Researcher: The target is a DUF4429 domain-containing protein from Ignavibacteriota, possibly just one domain of it: MLYSIPFSFPETYGGLAETDGIARFDGEHLTLEFQVRDSVFGVVKSEVKEITLPVEEIATVHYKRGRFSGRLSIRSHKIVQEIPVQKGGEFILSFKRRHRDEGEEFASILQLRVSEAKLRRLEGE

The starting design is a 94-residue minibinder: EEEEEEEEESLARLAINIYRFYRIFLRRIFRFFDFYNSFVSFLFNGEGGGGGEDESSFSSSRSEYYAEKVEQFKEAFSILLEMAQILLEQARRQ

The predicted pose of the binder on its target:
């Protein structure tokens, strides 16, 4: 089953740039497709970037439902260089207020599949 | 109307995830009992007891194996508890 939700990376370049993207999850791979654009006029845009992470590369998932937005914090085992804002392999997907419920479900299913992958790894030991 | 269809789809997805969890949980329970039976058999049968007494380091290797397996089961059940908490929260919102 495919899940898809619009997102942005918070605080891109100190707020001088914005991102527009779609996060997709098919139960095995998290795909982030996004474009960075200028915040002042919205005319300067980067090329569209696409990143795919298998659930086995995800260490932690945490969702924070805010009053005005939803924030999905993801820590990967390895740094993903194409992501513009991250610290120690942790990055945040921000969802607009109208997508907070979708974001919570997206986060929950991602959490479940990451946990299943951890259990498979233990089984192989 | 559209909200009703989304709610029904959400309930169906929840049911599938609960079923997946149930199957994973049962598999871990059965593996734990198999391990426990193996461990008890090891303790009572002592098949390594016929060797030279000064060379009992073989027992020490087996003890480390069983201790490591216990830690792996603890980790697995901790992960299962986290999954259960996610599913319970989802069910509460339905």
């Amino acid at each position: 089953m495919l899940y898809s939700i619009p997102f942005s990376f918070p605080e891109t370049y100190g707020g001088l740039a914005e991102t527009d993207g779609i996060a997709r999850f098919d139960g095995e791979h998290l795909t982030l497709e996004f474009q960075v654009r200028d915040s002042v006029f919205g005319v300067v845009k980067s090329e569209v970037k696409e990143i795919t992470l298998p659930v086995e590369e995800i260490a932690t998932v945490h969702y924070k439902r805010g009053r005005f937005s939803g924030r999905l914090s993801i820590r990967s085992h390895k740094i993903v260089q194409e992501i513009p804002v991250q610290k120690g392999g942790e990055f945040i997907l921000s969802f607009k207020r109208r997508h907070r419920d979708e974001g919570e479900e997206f986060a929950s299913i991602l959490q479940l599949r990451v946990s299943e992958a951890k259990l498979r790894r233990l089984e192989g030991e | 109307e559209e909200e009703e269809e989304e709610e029904e789809e959400s309930l169906a997805r929840l049911a599938i995830n609960i079923y997946r969890f149930y199957r994973i949980f049962l598999r871990r329970i059965f593996r734990f009992f198999d391990f426990y039976n193996s461990f008890v058999s090891f303790l009572f049968n002592g098949e390594g007891g016929g060797g030279g007494e000064d060379e009992s380091s073989f027992s020490s290797s087996r003890s480390e194996y069983y201790a490591e397996k216990v830690e792996q089961f603890k980790e697995a059940f901790s992960i299962l508890l986290e999954m259960a908490q996610i599913l319970l929260e989802q069910a509460r919102r339905q």

Modeller: Every structure and change in binding here is a computational prediction, not an observation.

Researcher: The first variant combines R13D and I79G. R13, in binder helix 1, rests on target M1 and Y3 and forms a salt bridge with target E105. I79, in helix 2, lies against target S115, K118 and L119. Would I regret ordering it?

Modeller: Probably; predicted binding gets far worse, with no reliable pose. Aspartate could repel E105, and glycine removes a hydrophobic side chain, but their effects can't be separated.

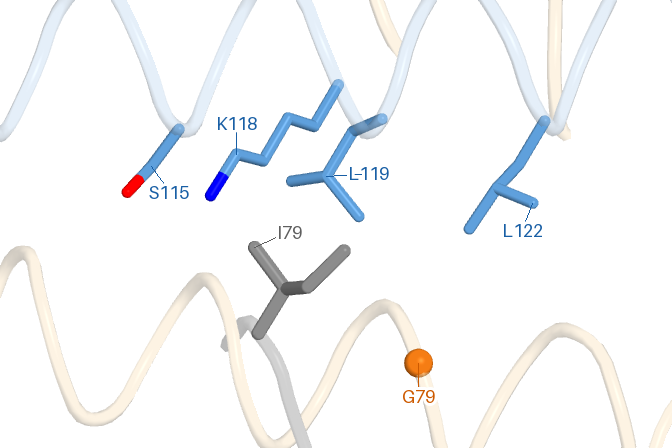
I79G overlaid on the earlier pose near target S115, K118 and L119, with the old side chain gray, the new one orange and target residues blue. Throughout, dashed lines are the polar contacts of just the one model drawn; some don't hold up in repeat predictions, and the text doesn't count them.

Researcher: Next are R31N and I86L. R31, in helix 1, forms a salt bridge with target E123; I86, in helix 2, sits on target S108, Q111 and L112. Better binder or worse?

Modeller: Much worse, as modelled, and its placement is uncertain. Asparagine gives up the charge pairing, while leucine branches farther from the backbone than isoleucine. Either could be responsible.

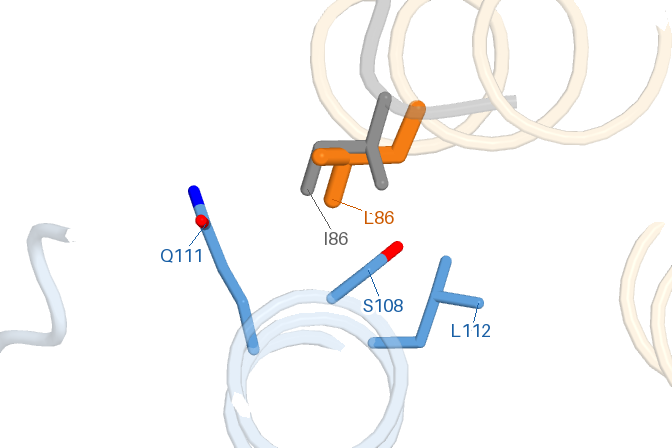
I86L beside target S108, Q111 and L112.

Researcher: Does I86T alone improve complementarity with that same patch?

Modeller: No, computed binding worsens sharply, and no dependable pose emerges. Threonine keeps the branching but adds a hydroxyl, which probably suits target L112 poorly.

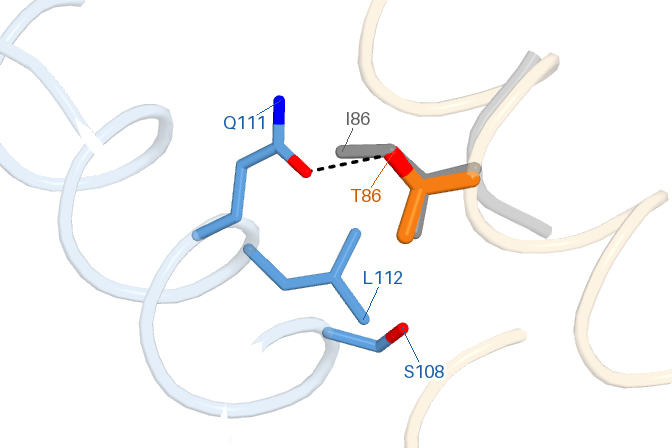
I86T next to target S108, Q111 and L112.

Researcher: A76, in helix 2, only grazes target L119 and L122. How would you describe the impact of A76V?

Modeller: Negligible, most likely, so the starting design remains the running best. Valine settles against L119, but binder L80 loses its contact there. One contact seems to replace another.

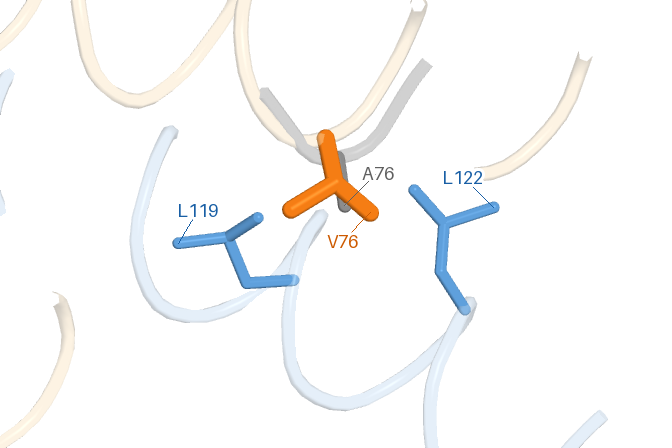
A76V near target L119 and L122.

Researcher: L80 touches target L119 from the next turn of helix 2. Is the L80I variant a stronger binder?

Modeller: No, it's predicted to be weaker, with no trustworthy pose. The side chains are equal in size, so shape may matter: isoleucine might not reach L119 as leucine does.

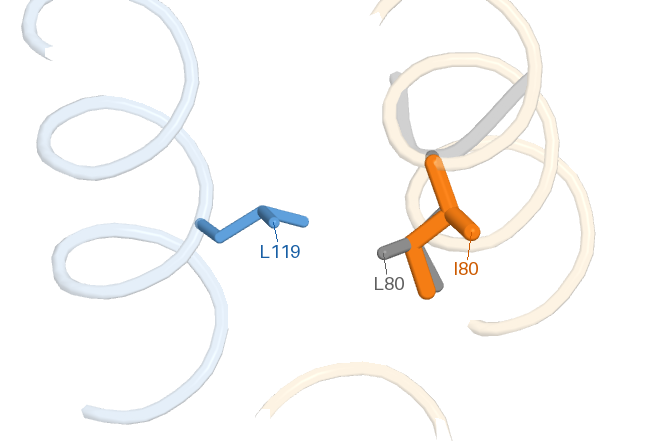
L80I beside target L119.

Researcher: Would I regret R13K with I79R? These replace the arginine pairing with target E105 and the isoleucine on target S115, K118 and L119.

Modeller: Probably; binding is expected to fall steeply, and the binder has no clear placement. Lysine keeps the charge at 13, whereas arginine at 79 would bring positive charge near K118. That is a plausible cause, though neither edit is isolated.

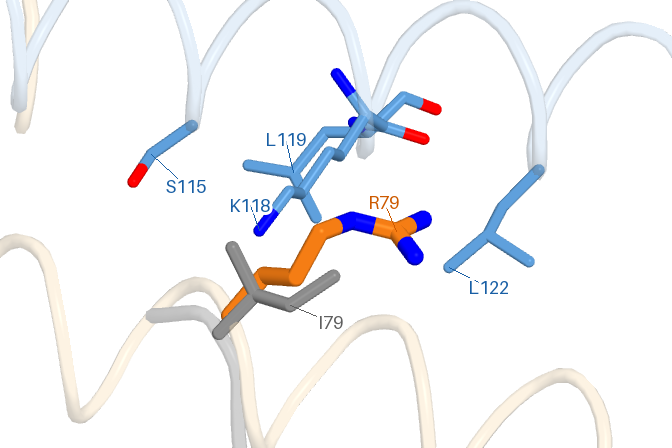
I79R overlaid on the earlier pose near target S115, K118 and L119.

Researcher: Back at the alanine skimming target L119 and L122, does A76L make a better or worse binder?

Modeller: A far worse one in the prediction, without a credible pose. Since valine is tolerated, leucine may need more room than this spot offers.

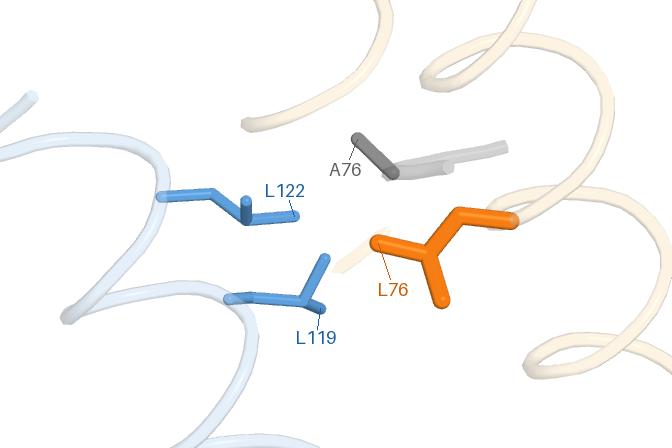
A76L overlaid on the earlier pose near target L119 and L122.

Researcher: R20, in helix 1, lies against target R113 despite their like charges, and forms a salt bridge with target E116. Does R20V improve the fit?

Modeller: No, modelled binding drops heavily, leaving no reliable pose. Valine removes the possible repulsion, but arginine's reach and its pairing with E116 appear to matter more.

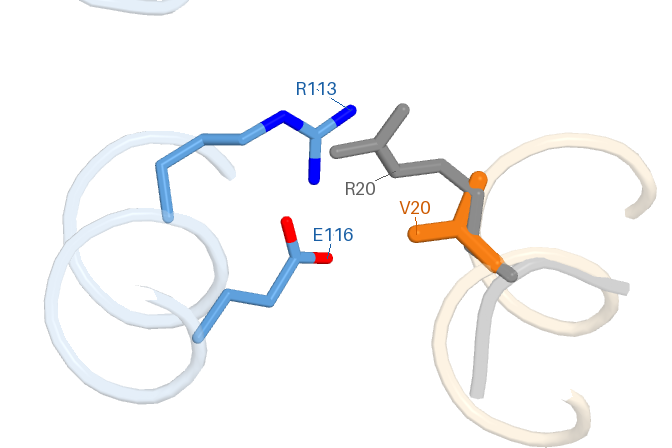
R20V overlaid on the earlier pose near target R113 and E116.

Researcher: K74, in helix 2, makes no steady contact with the target. What is the impact of K74V?

Modeller: Positive, most likely, and this variant becomes the running best. Valine makes no lasting target contact either, so the contacts don't explain the predicted gain.

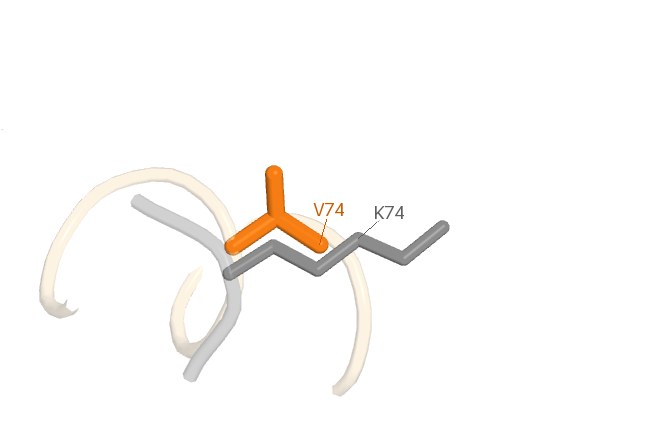
K74V, with no target residue close enough to draw.

Researcher: Keeping V74, is a variant with R20N and M83G stronger? R20 meets target R113 and E116, and M83, in helix 2, covers target L112 and S115.

Modeller: No, it's predicted to be far weaker, with an unresolved pose. Asparagine cannot form the salt bridge, while glycine would uncover L112 and could loosen the helix. Both may contribute.

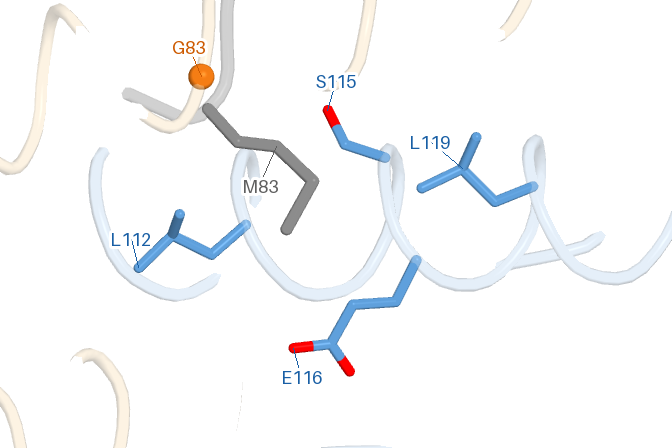
M83G overlaid on the earlier pose near target L112, S115, E116 and L119.

Researcher: Would I regret R20G with I79L, changing the partner of target E116 and the isoleucine over target S115, K118 and L119?

Modeller: Probably; computed binding is much poorer, with no convincing pose. Losing R20 could be enough, as R20V suggests, so this says little about leucine at 79.

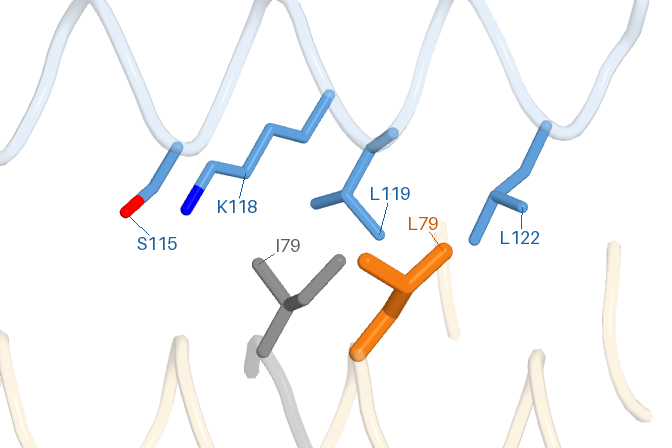
I79L overlaid on the earlier pose near target S115, K118 and L119.

Researcher: I79D alone puts an acid where isoleucine touches target K118, S115 and L119. Better or worse?

Modeller: Far worse, by prediction, and no pose is dependable. Aspartate might in principle pair with K118, but burying a charge against L119 probably costs too much.

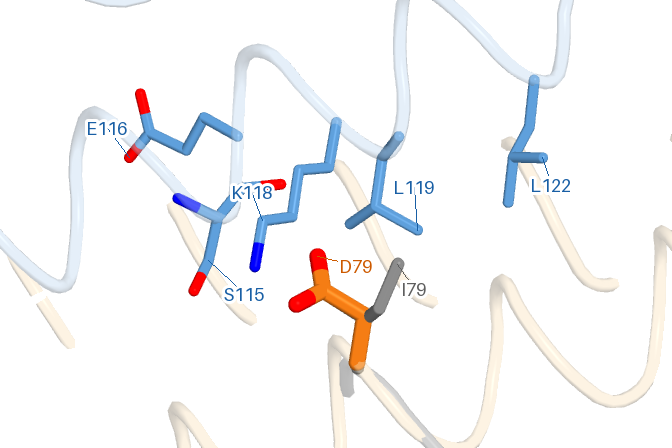
I79D overlaid on the earlier pose near target S115, E116, K118 and L119.

Researcher: Does I79H complement that patch better than isoleucine?

Modeller: No, predicted binding again worsens greatly, with the placement in doubt. A flat, polar ring seems a poor substitute for a compact hydrophobic side chain here.

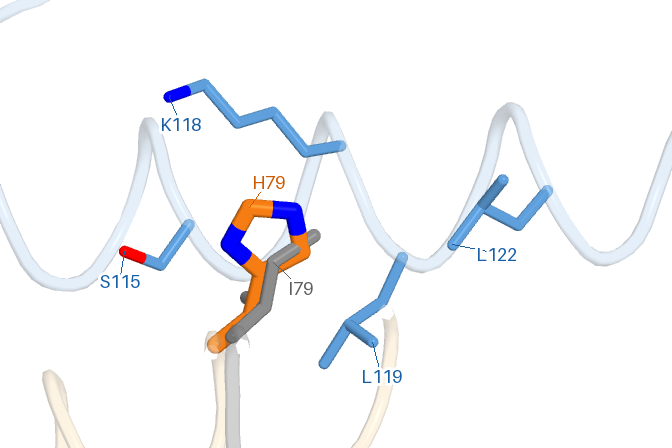
I79H beside target S115, K118, L119 and L122.

Researcher: Q90, toward the end of helix 2, only brushes target S108 and L112 in the running best. How would you describe the impact of Q90M?

Modeller: Strongly positive, most likely, so M90 joins V74 in the running best. Methionine lies against S108, and binder R93 gains a hydrogen bond to that serine. A flexible, nonpolar side chain probably seats this end of the helix more snugly.

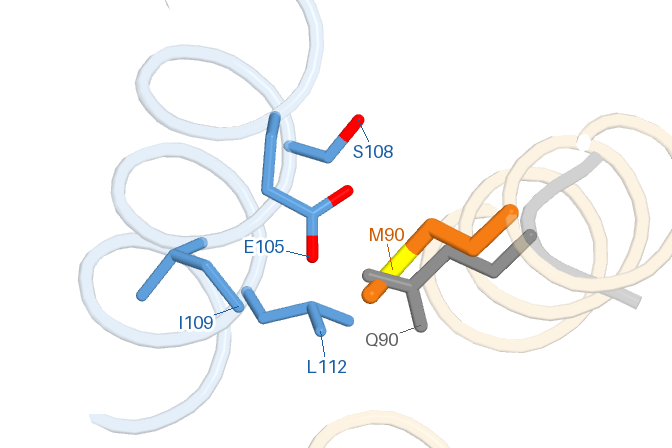
Q90M near target E105, S108, I109 and L112.

Researcher: Is A76F, replacing the alanine just within reach of target L119 and L122, a stronger binder?

Modeller: No, it's expected to be weaker. The ring contacts target L119, L122 and E123, but binder R28 loses its hydrogen bond to the L119 backbone, R31 its packing on E123, and L80 its contact with L119. Bulk seems to displace the neighbours, though the contacts don't explain why the smaller leucine costs more.

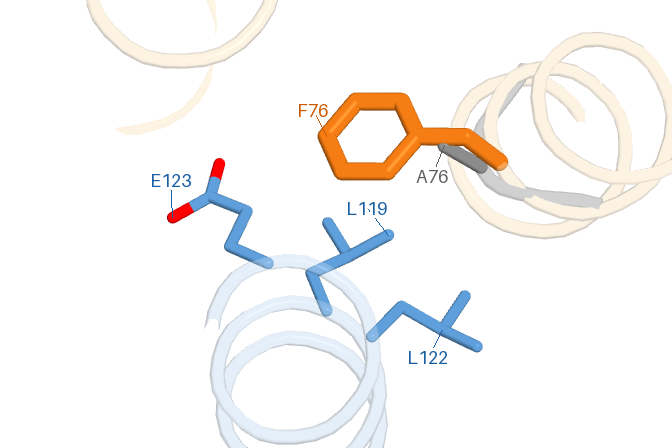
A76F beside target L119, L122 and E123.

Researcher: Now R28Q with S63I. R28, in helix 1, hydrogen-bonds to the backbone of target L119; S63, in helix 2, has no steady target contact. Would I regret this one?

Modeller: No, it improves predicted binding, and both edits enter the running best. Q28 hydrogen-bonds to target E123, while I63 makes no lasting contact. Binder R27 gains packing on E123, Q72 meets target L122, and K69 hydrogen-bonds to the backbone of target E125. Glutamine may ease crowding of positive charge beside binder R27 and R31, but neither edit can be credited alone.

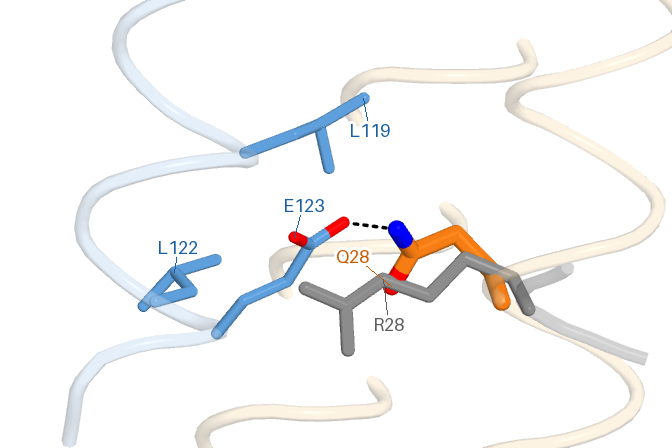
R28Q near target L119, L122 and E123.

Researcher: What about E68R with I86V? E68, in helix 2, has no regular target contact, and I86 sits on target S108, Q111 and L112. Better or worse?

Modeller: Neither; predicted binding stays comparable, and the edits aren't kept. R68 also lacks steady contact, while V86 touches the same residues as isoleucine. Valine resembles threonine in shape, so staying nonpolar seems important, although E68R and the edits already kept cloud that comparison.

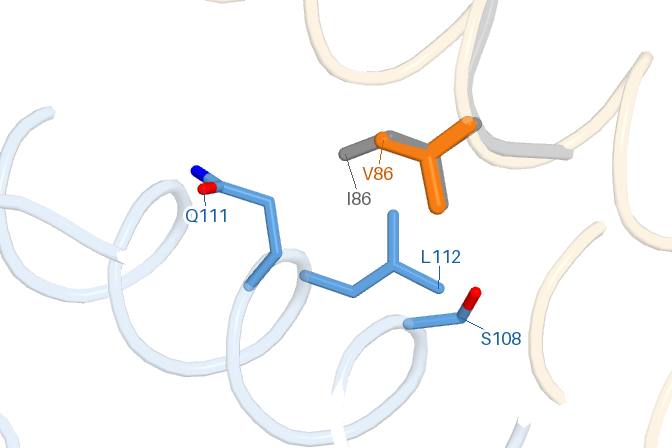
I86V beside target S108, Q111 and L112.

Researcher: Which design is best overall?

Modeller: The one carrying R28Q, S63I, K74V and Q90M. It has a confidently modelled interface and is predicted to bind far better than the start: EEEEEEEEESLARLAINIYRFYRIFLRQIFRFFDFYNSFVSFLFNGEGGGGGEDESSFSSSRIEYYAEKVEQFVEAFSILLEMAQILLEMARRQ

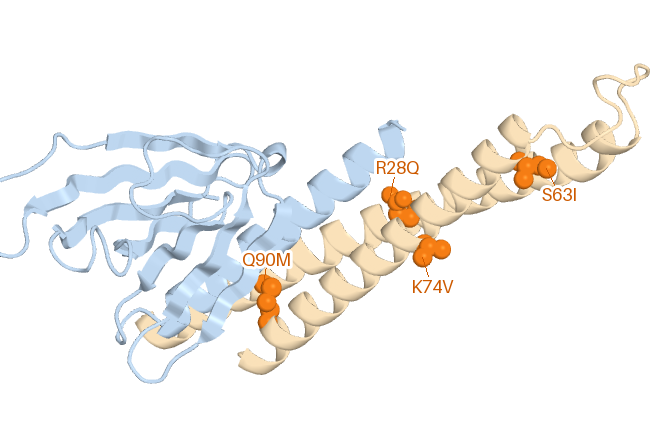
The final complex, with the target pale blue, the binder pale orange and side chains that differ from the start as orange spheres.

Researcher: What does this target want from a binder?

Modeller: The predictions favor a nonpolar stripe on binder helix 2, laid along the target helix from S108 to L119. That means isoleucine at 79, leucine at 80, isoleucine or perhaps valine at 86, and methionine at 90, the clearest single gain. M83 and L87 cover target L112, though neither is tested alone. Position 76 is best kept small, as alanine or valine.

Around that stripe, they favor long polar side chains facing the target's acids: R20 for E116, R27, Q28 and R31 for E123, and R93 for E104 and E105. Of these, only R20 has support from a single edit. Binder R13 rests on target M1 and Y3, and V74 and I63 are retained without an explanation from contacts.

The predictions argue against polar or charged residues at 79 and 86, bulk at 76, isoleucine at 80, and giving up arginine at 20. A new contact appears to be worth little if it displaces those around it.